Side chains for a minibinder against a SnoaL-like protein

A glutamate, charged amid largely nonpolar neighbours, is the most distinctive residue of this site on a SnoaL-like domain-containing protein. The binder has 77 residues, forming three helices and a tail. Every structure and effect on binding here is a computed estimate, not a measurement.

Target sequence: MEYRNRPETVVQRQLDAYNARDLDAWIATYAPDAKQYLFPGTLLAEGVEQIRARSVARFQEPNLHAALLKRTVIGDIVIDHERVTRTFSEGTGTLEMMATYRVVSGAIAEASFVFGPPVLDTTL

Starting binder: MSEEELREVAVLISDAGLEKFKEEKVELDPNNAPEGYIEFVSDYGFELLKEKGFSEEEAEEAIEFYRIFVSYDEFAK

Predicted complex (target, then binder):
Amino acid sequence: MEYRNRPETVVQRQLDAYNARDLDAWIATYAPDAKQYLFPGTLLAEGVEQIRARSVARFQEPNLHAALLKRTVIGDIVIDHERVTRTFSEGTGTLEMMATYRVVSGAIAEASFVFGPPVLDTTL
Amino acid sequence: MSEEELREVAVLISDAGLEKFKEEKVELDPNNAPEGYIEFVSDYGFELLKEKGFSEEEAEEAIEFYRIFVSYDEFAK
């Protein structure tokens, strides 16, 4: 029971829901008043209503998949280095990112994102 | 409009757009699925905002913000 609320377990549940494109399960890992930021501090969304609304379009991507490359856990902070498969307007490709999560009482309270450049697939 | 107001309107557009999308059983090209979805919601949202009393200029501003807010422009997960 206690382990399911560990920061890394919550963030893993978030990642599993993302990769299943299960928006309800994904949003359930966020606190009701959670905030999403673009590093170093630009507010992208405040509260689960905005977070959900912002994410609906992303979950329409048929090839959406975030591969976890490395996870670091420091207390209530989880830092995920991911390679995400995306459908960009120019075609399918990937981007690497870092997501820093602060987990409080078994839910993501804050998330801050750093994005690398998109890399388009060399598709013929 | 203020950024806070734009986010609130973006939520309205996103929620109504998803409901309309499901109702009309829209089919997306899988090779353009996120952009096709965003275009559908933008078109519907623009008309919806005008019906709700937003000026055309306000609706244009809100839709432009919506596209940034939900954007696949690579700065958000």
């Amino acid at each position: 029971m206690e382990y399911r609320n560990r920061p890394e377990t919550v963030v893993q549940r978030q990642l599993d829901a993302y990769n299943a494109r299960d928006l309800d399960a994904w949003i359930a890992t966020y606190a009701p008043d959670a905030k999403q930021y673009l590093f170093p501090g630009t507010l992208l969304a405040e509260g689960v209503e905005q977070i959900r609304a912002r994410s609906v379009a992303r979950f329409q991507e048929p090839n959406l998949h975030a591969a976890l490359l490395k996870r670091t856990v420091i207390g209530d902070i989880v830092i995920d280095h991911e390679r995400v498969t995306r459908t960009f307007s120019e075609g399918t490709g990937t981007l690497e990112m870092m997501a820093t999560y602060r987990v409080v009482s078994g839910a993501i309270a804050e998330a801050s994102f750093v994005f690398g450049p998109p890399v388009l697939d060399t598709t013929l | 409009m203020s950024e806070e107001e734009l986010r609130e309107v973006a939520v309205l557009i996103s929620d109504a757009g998803l409901e309309k999308f499901k109702e009309e059983k829209v089919e997306l090209d899988p090779n353009n699925a996120p952009e096709g979805y965003i275009e559908f919601v933008s078109d519907y949202g623009f008309e919806l905002l005008k019906e709700k009393g937003f000026s055309e200029e306000e609706a244009e501003e809100a839709i432009e913000f919506y596209r940034i807010f939900v954007s696949y422009d690579e700065f958000a997960k």

Each design alters the incumbent, the best binder so far, and its changes carry forward only if it becomes the new incumbent. Residues belong to the binder unless marked as the target's.

Problem: What happens to binding with E74F and K77M?

Solution: It is predicted to fall sharply. In the starting tail, E74 only grazes the target, while K77 rests against target Y18, M97 and F113 and pairs with that glutamate, target E82. Losing the salt bridge may matter, but the variant cannot be placed reliably, and neither change is isolated.

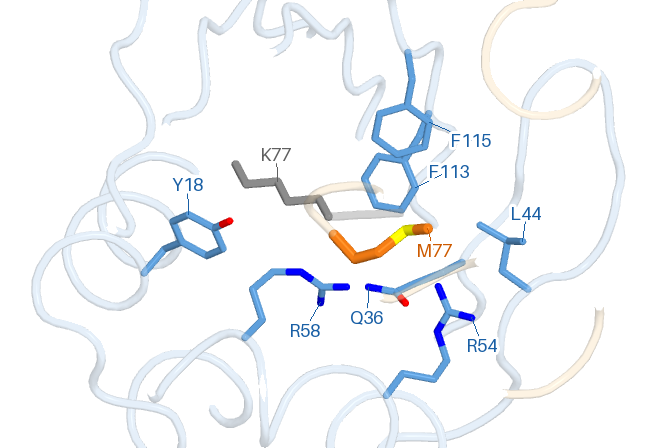
K77M near target Y18, R54 and F113, with the old side chain gray, the new orange and target residues blue. Dashes in these pictures mark polar contacts in a single prediction; a bond that most other predictions lack is treated as absent in the text.

Problem: Does D73P tend to improve or spoil binding?

Solution: It improves predicted binding, and this design becomes the incumbent. D73 has no stable partner, whereas proline lies against target L38, L44 and F115. Its nonpolar ring plausibly suits this patch and steadies the tail. The neighbouring Y72 backbone gains a hydrogen bond to target R54.

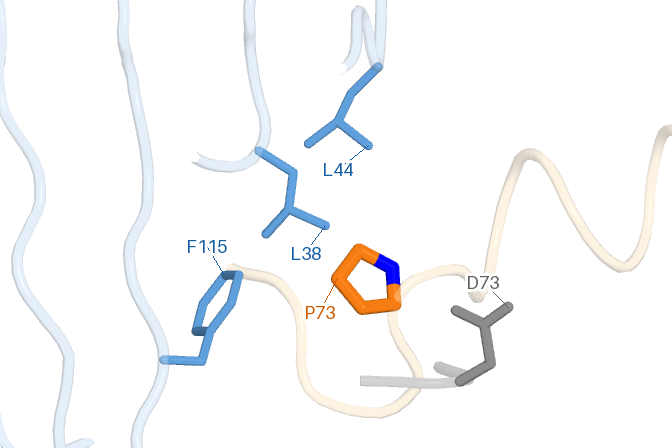
D73P beside target L38, L44 and F115, with the old binder overlaid on the new pose.

Problem: Would R7Y with P73F bind more weakly than the incumbent, or more strongly?

Solution: More weakly, by prediction. In helix 1, tyrosine still touches target Q50 but lacks arginine's hydrogen bonds to it and to the target backbone at L43 and L44. F73 trades target L38 and F115 for R54. Either change could be responsible.

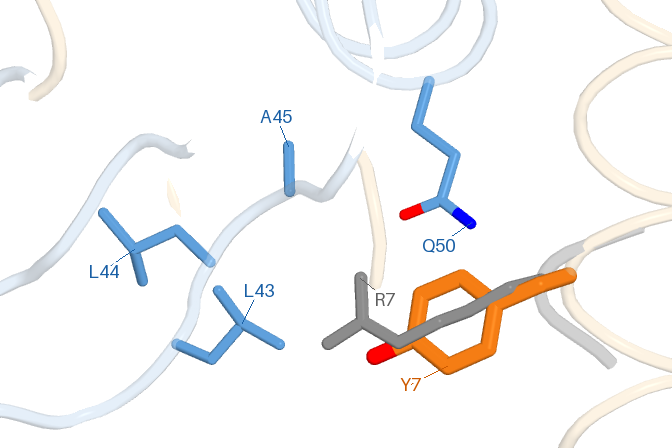
R7Y beside target L43, L44 and Q50.

Problem: Suppose R7M and L28M are swapped in. Is that an upgrade?

Solution: No, more of a predicted wash. M7 touches target Q50 without hydrogen bonds, and loop residue 28 loses a faint contact with target Q60. Arginine's bonds seem dispensable here, though new contacts around the start of helix 2 may compensate.

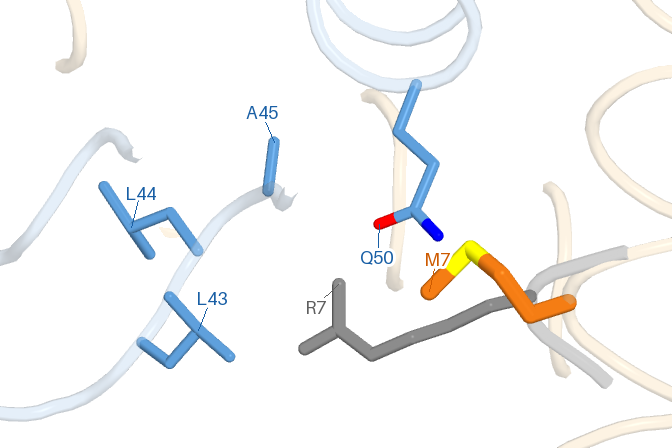
R7M beside target L43, L44 and Q50.

Problem: What happens to binding with F69R?

Solution: It is expected to drop steeply. F69, in helix 3, lies across Q50, A53 and R54 of a target helix, where arginine finds no lasting contact. That surface probably prefers a flat, nonpolar ring to a flexible, charged chain.

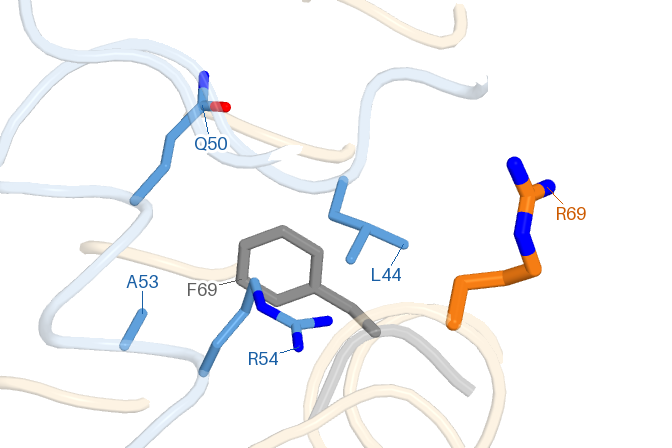
F69R beside target Q50, A53 and R54.

Problem: Do R7F and P73Y together improve or spoil binding?

Solution: They spoil predicted binding badly. F7 keeps contact with target Q50, but its ring cannot make arginine's hydrogen bonds. Y73 leaves proline's patch for target F88, suggesting that a large ring fits poorly there, although the effects are not separated.

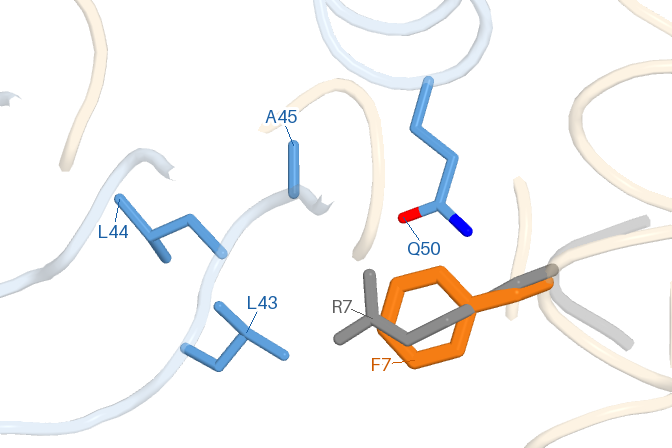
R7F beside target L43, L44 and Q50.

Problem: Would F21L with F69E bind more weakly or more strongly?

Solution: Far more weakly, as modelled. Position 21 in helix 1 gives up only a glancing contact with target Q60, while E69 loses the ring's whole seat on the target helix. The binder shifts and R7's hydrogen bonds break. F69E is the likelier cause, given F69R.

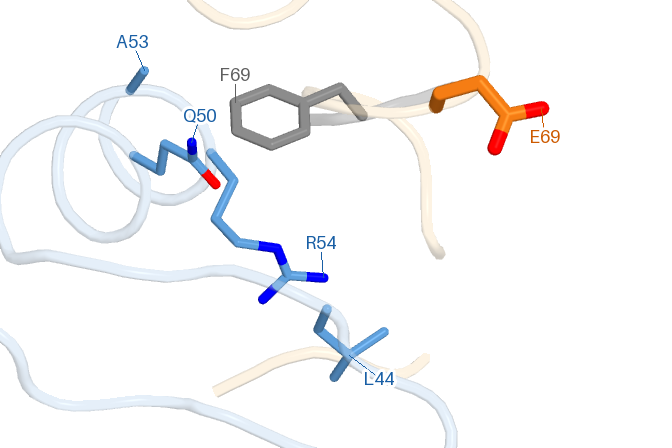
F69E beside target Q50, A53 and R54.

Problem: Suppose V70S and E74G go in. Is that an upgrade?

Solution: No, a large predicted downgrade. V70 in helix 3 merely brushes target A53 and R54, and E74 brushes target R86. Both contacts vanish and the binder shifts. Such light contacts explain little, but glycine may loosen the tail.

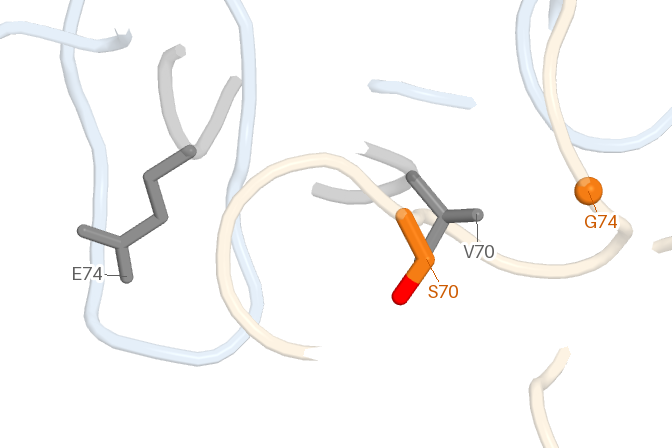
E74G and V70S, with the old binder overlaid on the new pose and no target residue near enough to draw.

Problem: What happens to binding with A33P?

Solution: It is predicted to go down. A33, in helix 2, skims target Q60, E61 and P62. Proline settles against target P62, but neighbouring P34 loses target T87. Consecutive prolines may constrain the backbone awkwardly.

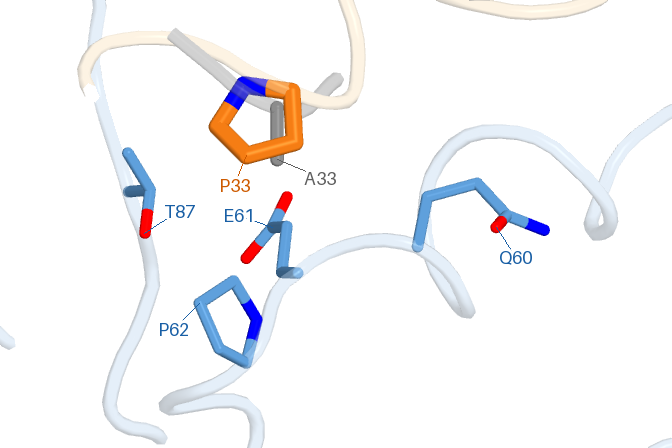
A33P beside target Q60, E61, P62 and T87.

Problem: Do V11K and Y37F tend to improve or spoil binding?

Solution: They are expected to spoil it. Position 11 in helix 1 still meets target E49, Q50 and A53, and position 37 in helix 2 still meets target V56, A57 and Q60. These contacts leave the result unexplained, though R7 and Y72 lose some hydrogen bonding.

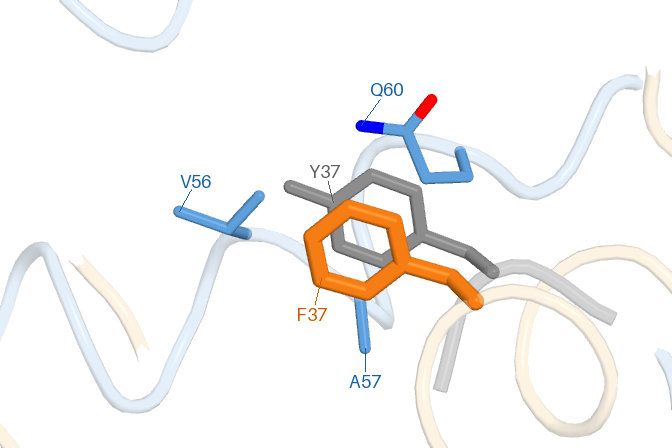
Y37F beside target V56, A57 and Q60.

Problem: Would L18A bind more weakly or more strongly?

Solution: Probably neither; the predictions are roughly equal. Shortening this helix 1 side chain removes its contact with target V56, which apparently contributes little.

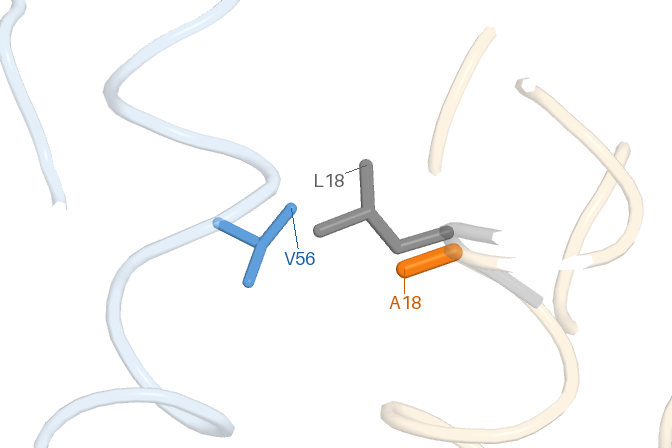
L18A beside target V56.

Problem: Suppose Y37T is swapped in. Is that an upgrade?

Solution: No, a computed downgrade. Threonine forms a hydrogen bond with target Q60 but no longer reaches target V56 and A57, and helix 1 loses its bonds to the target backbone. The new polar contact seems a poor substitute for the ring's coverage.

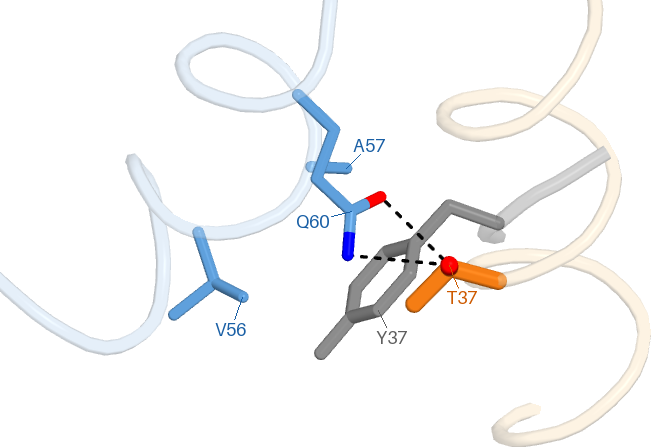
Y37T beside target V56, A57 and Q60.

Problem: What happens to binding with P34M and K77R?

Solution: It is predicted to rise, and both changes join D73P in the incumbent. M34, in helix 2, keeps target E61 and exchanges target T87 for A57 and R58. R77 retains lysine's salt bridge to target E82 and hydrogen bond to target Q14, adding contact with target V84 and F115. Its broader charged head may fill the pocket better, but neither change earns the credit alone.

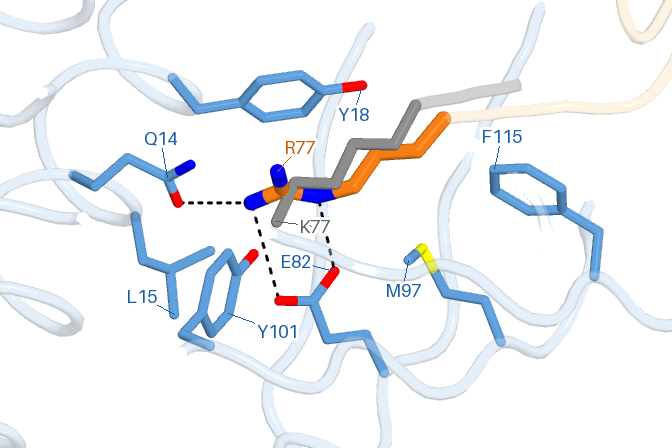
K77R among target Q14, Y18, E82, M97 and F115.

Problem: Does L18I improve or spoil binding?

Solution: Seemingly neither, in the prediction. Isoleucine touches target V56 as leucine does, and hydrogen bonds lost at S14 and F69 carry no evident cost.

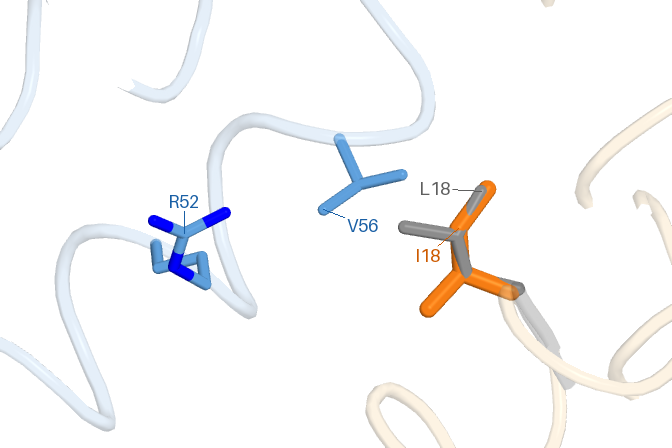
L18I beside target R52 and V56.

Problem: Would F69D bind more weakly than the incumbent, or more strongly?

Solution: More weakly, as computed. Aspartate loses the ring's contacts with target Q50, A53 and R54. Both charges fare poorly here, which points to lost nonpolar packing as the cause.

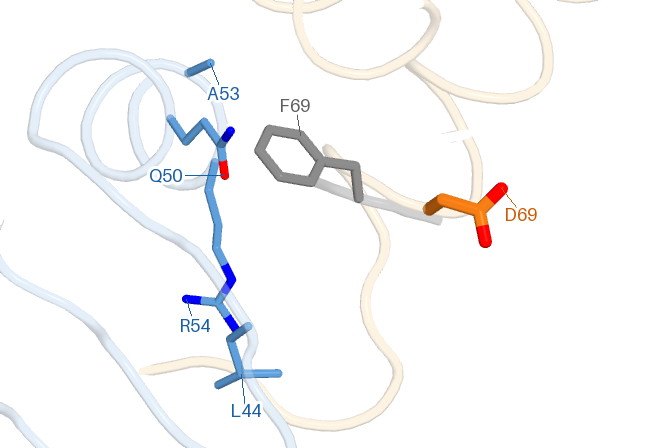
F69D beside target Q50, A53 and R54.

Problem: Suppose V70S goes in alone. Is that an upgrade?

Solution: No, a wash is predicted. Serine, like valine, only skims target A53, R54 and R58. This casts suspicion on E74G in the earlier pair, although the incumbent now differs.

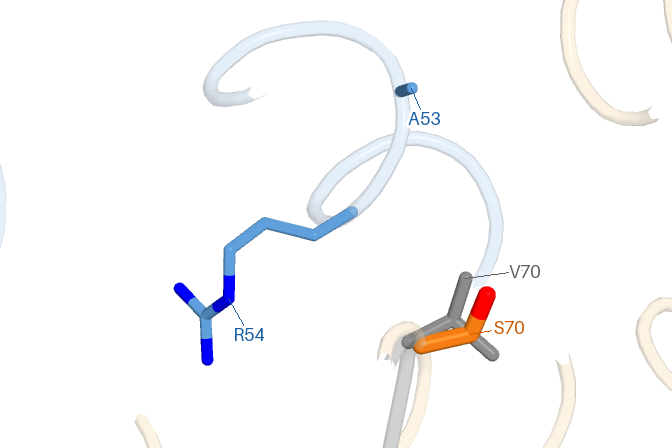
V70S beside target A53 and R54.

Problem: What happens to binding with R7T and A33Y?

Solution: It is expected to fall a long way. T7 touches target Q50 without arginine's hydrogen bonds, while Y33 keeps target Q60 and adds P62. Since the R7M design tolerates losing those bonds, threonine's low helix propensity or tyrosine's bulk may contribute.

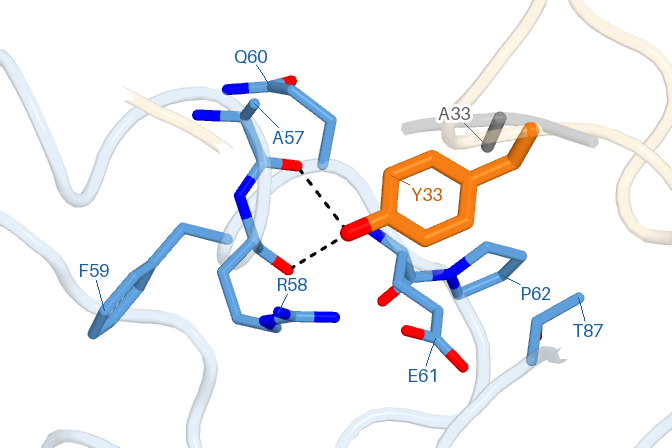
A33Y beside target Q60, E61 and P62.

Problem: Do L18R and Y72W improve or spoil binding?

Solution: Neither, as modelled. R18 still touches target V56, and its new salt bridge to target D24 may be offset by repulsion from target R52. In the tail, W72 preserves tyrosine's contacts with target L38, L44 and R54, adding T42 without apparent benefit.

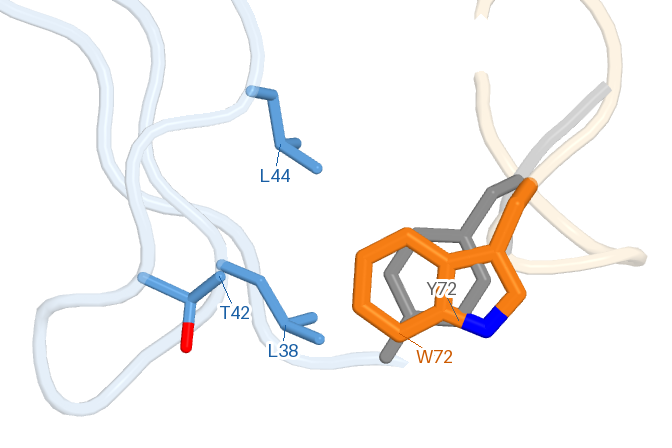
Y72W beside target L38, T42 and L44.

Problem: Would P73I bind more weakly or more strongly?

Solution: Much more weakly, by prediction. Isoleucine leaves target L38 and F115 for F113, and Y72 loses its hold on target L38 and R54. Nonpolar character alone seems insufficient; proline's backbone constraint probably matters.

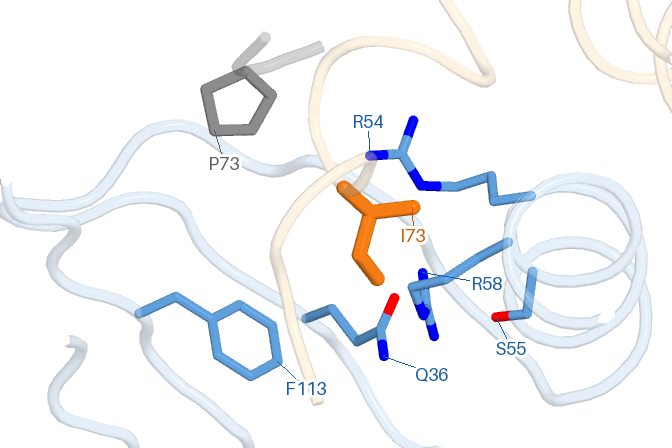
P73I near target R54, R58 and F113, with the old binder overlaid on the new pose.

The best design overall carries P34M, D73P and K77R. Its interface is confidently modelled, and its predicted binding is far better than that of the start.

Final sequence: MSEEELREVAVLISDAGLEKFKEEKVELDPNNAMEGYIEFVSDYGFELLKEKGFSEEEAEEAIEFYRIFVSYPEFAR

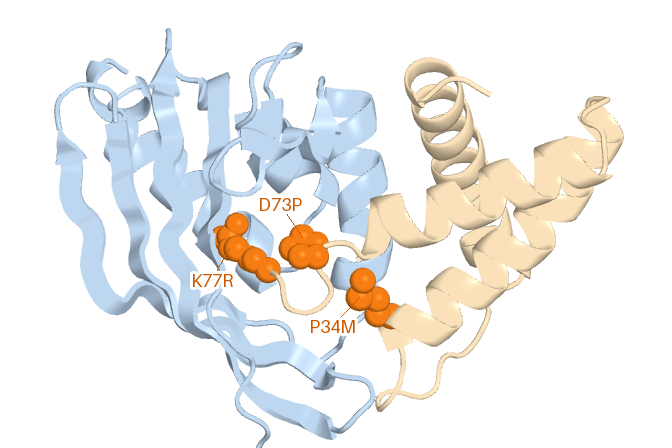
The final complex, with the target pale blue, the binder pale orange and the side chains changed from the start as orange spheres.

The predictions favor a binder that covers the target helix from Q50 to Q60 with aromatic rings, F69 and Y37, and sets a proline at 73 against target L38 and F115. They also favor a long, positive side chain at 77 reaching target E82, with arginine there and methionine at 34 supported as a pair. Arginine at 7 is a sound choice, though methionine is tolerated alongside L28M.

Positions 18 and 70 appear permissive, and 72 accepts tyrosine or tryptophan. The predictions disfavor charge at 69, threonine at 37, proline at 33 and bulky replacements at 73. Less certainly, because the changes come in pairs, they also disfavor an uncharged residue at 77, glycine or phenylalanine at 74, and a ring or threonine at 7.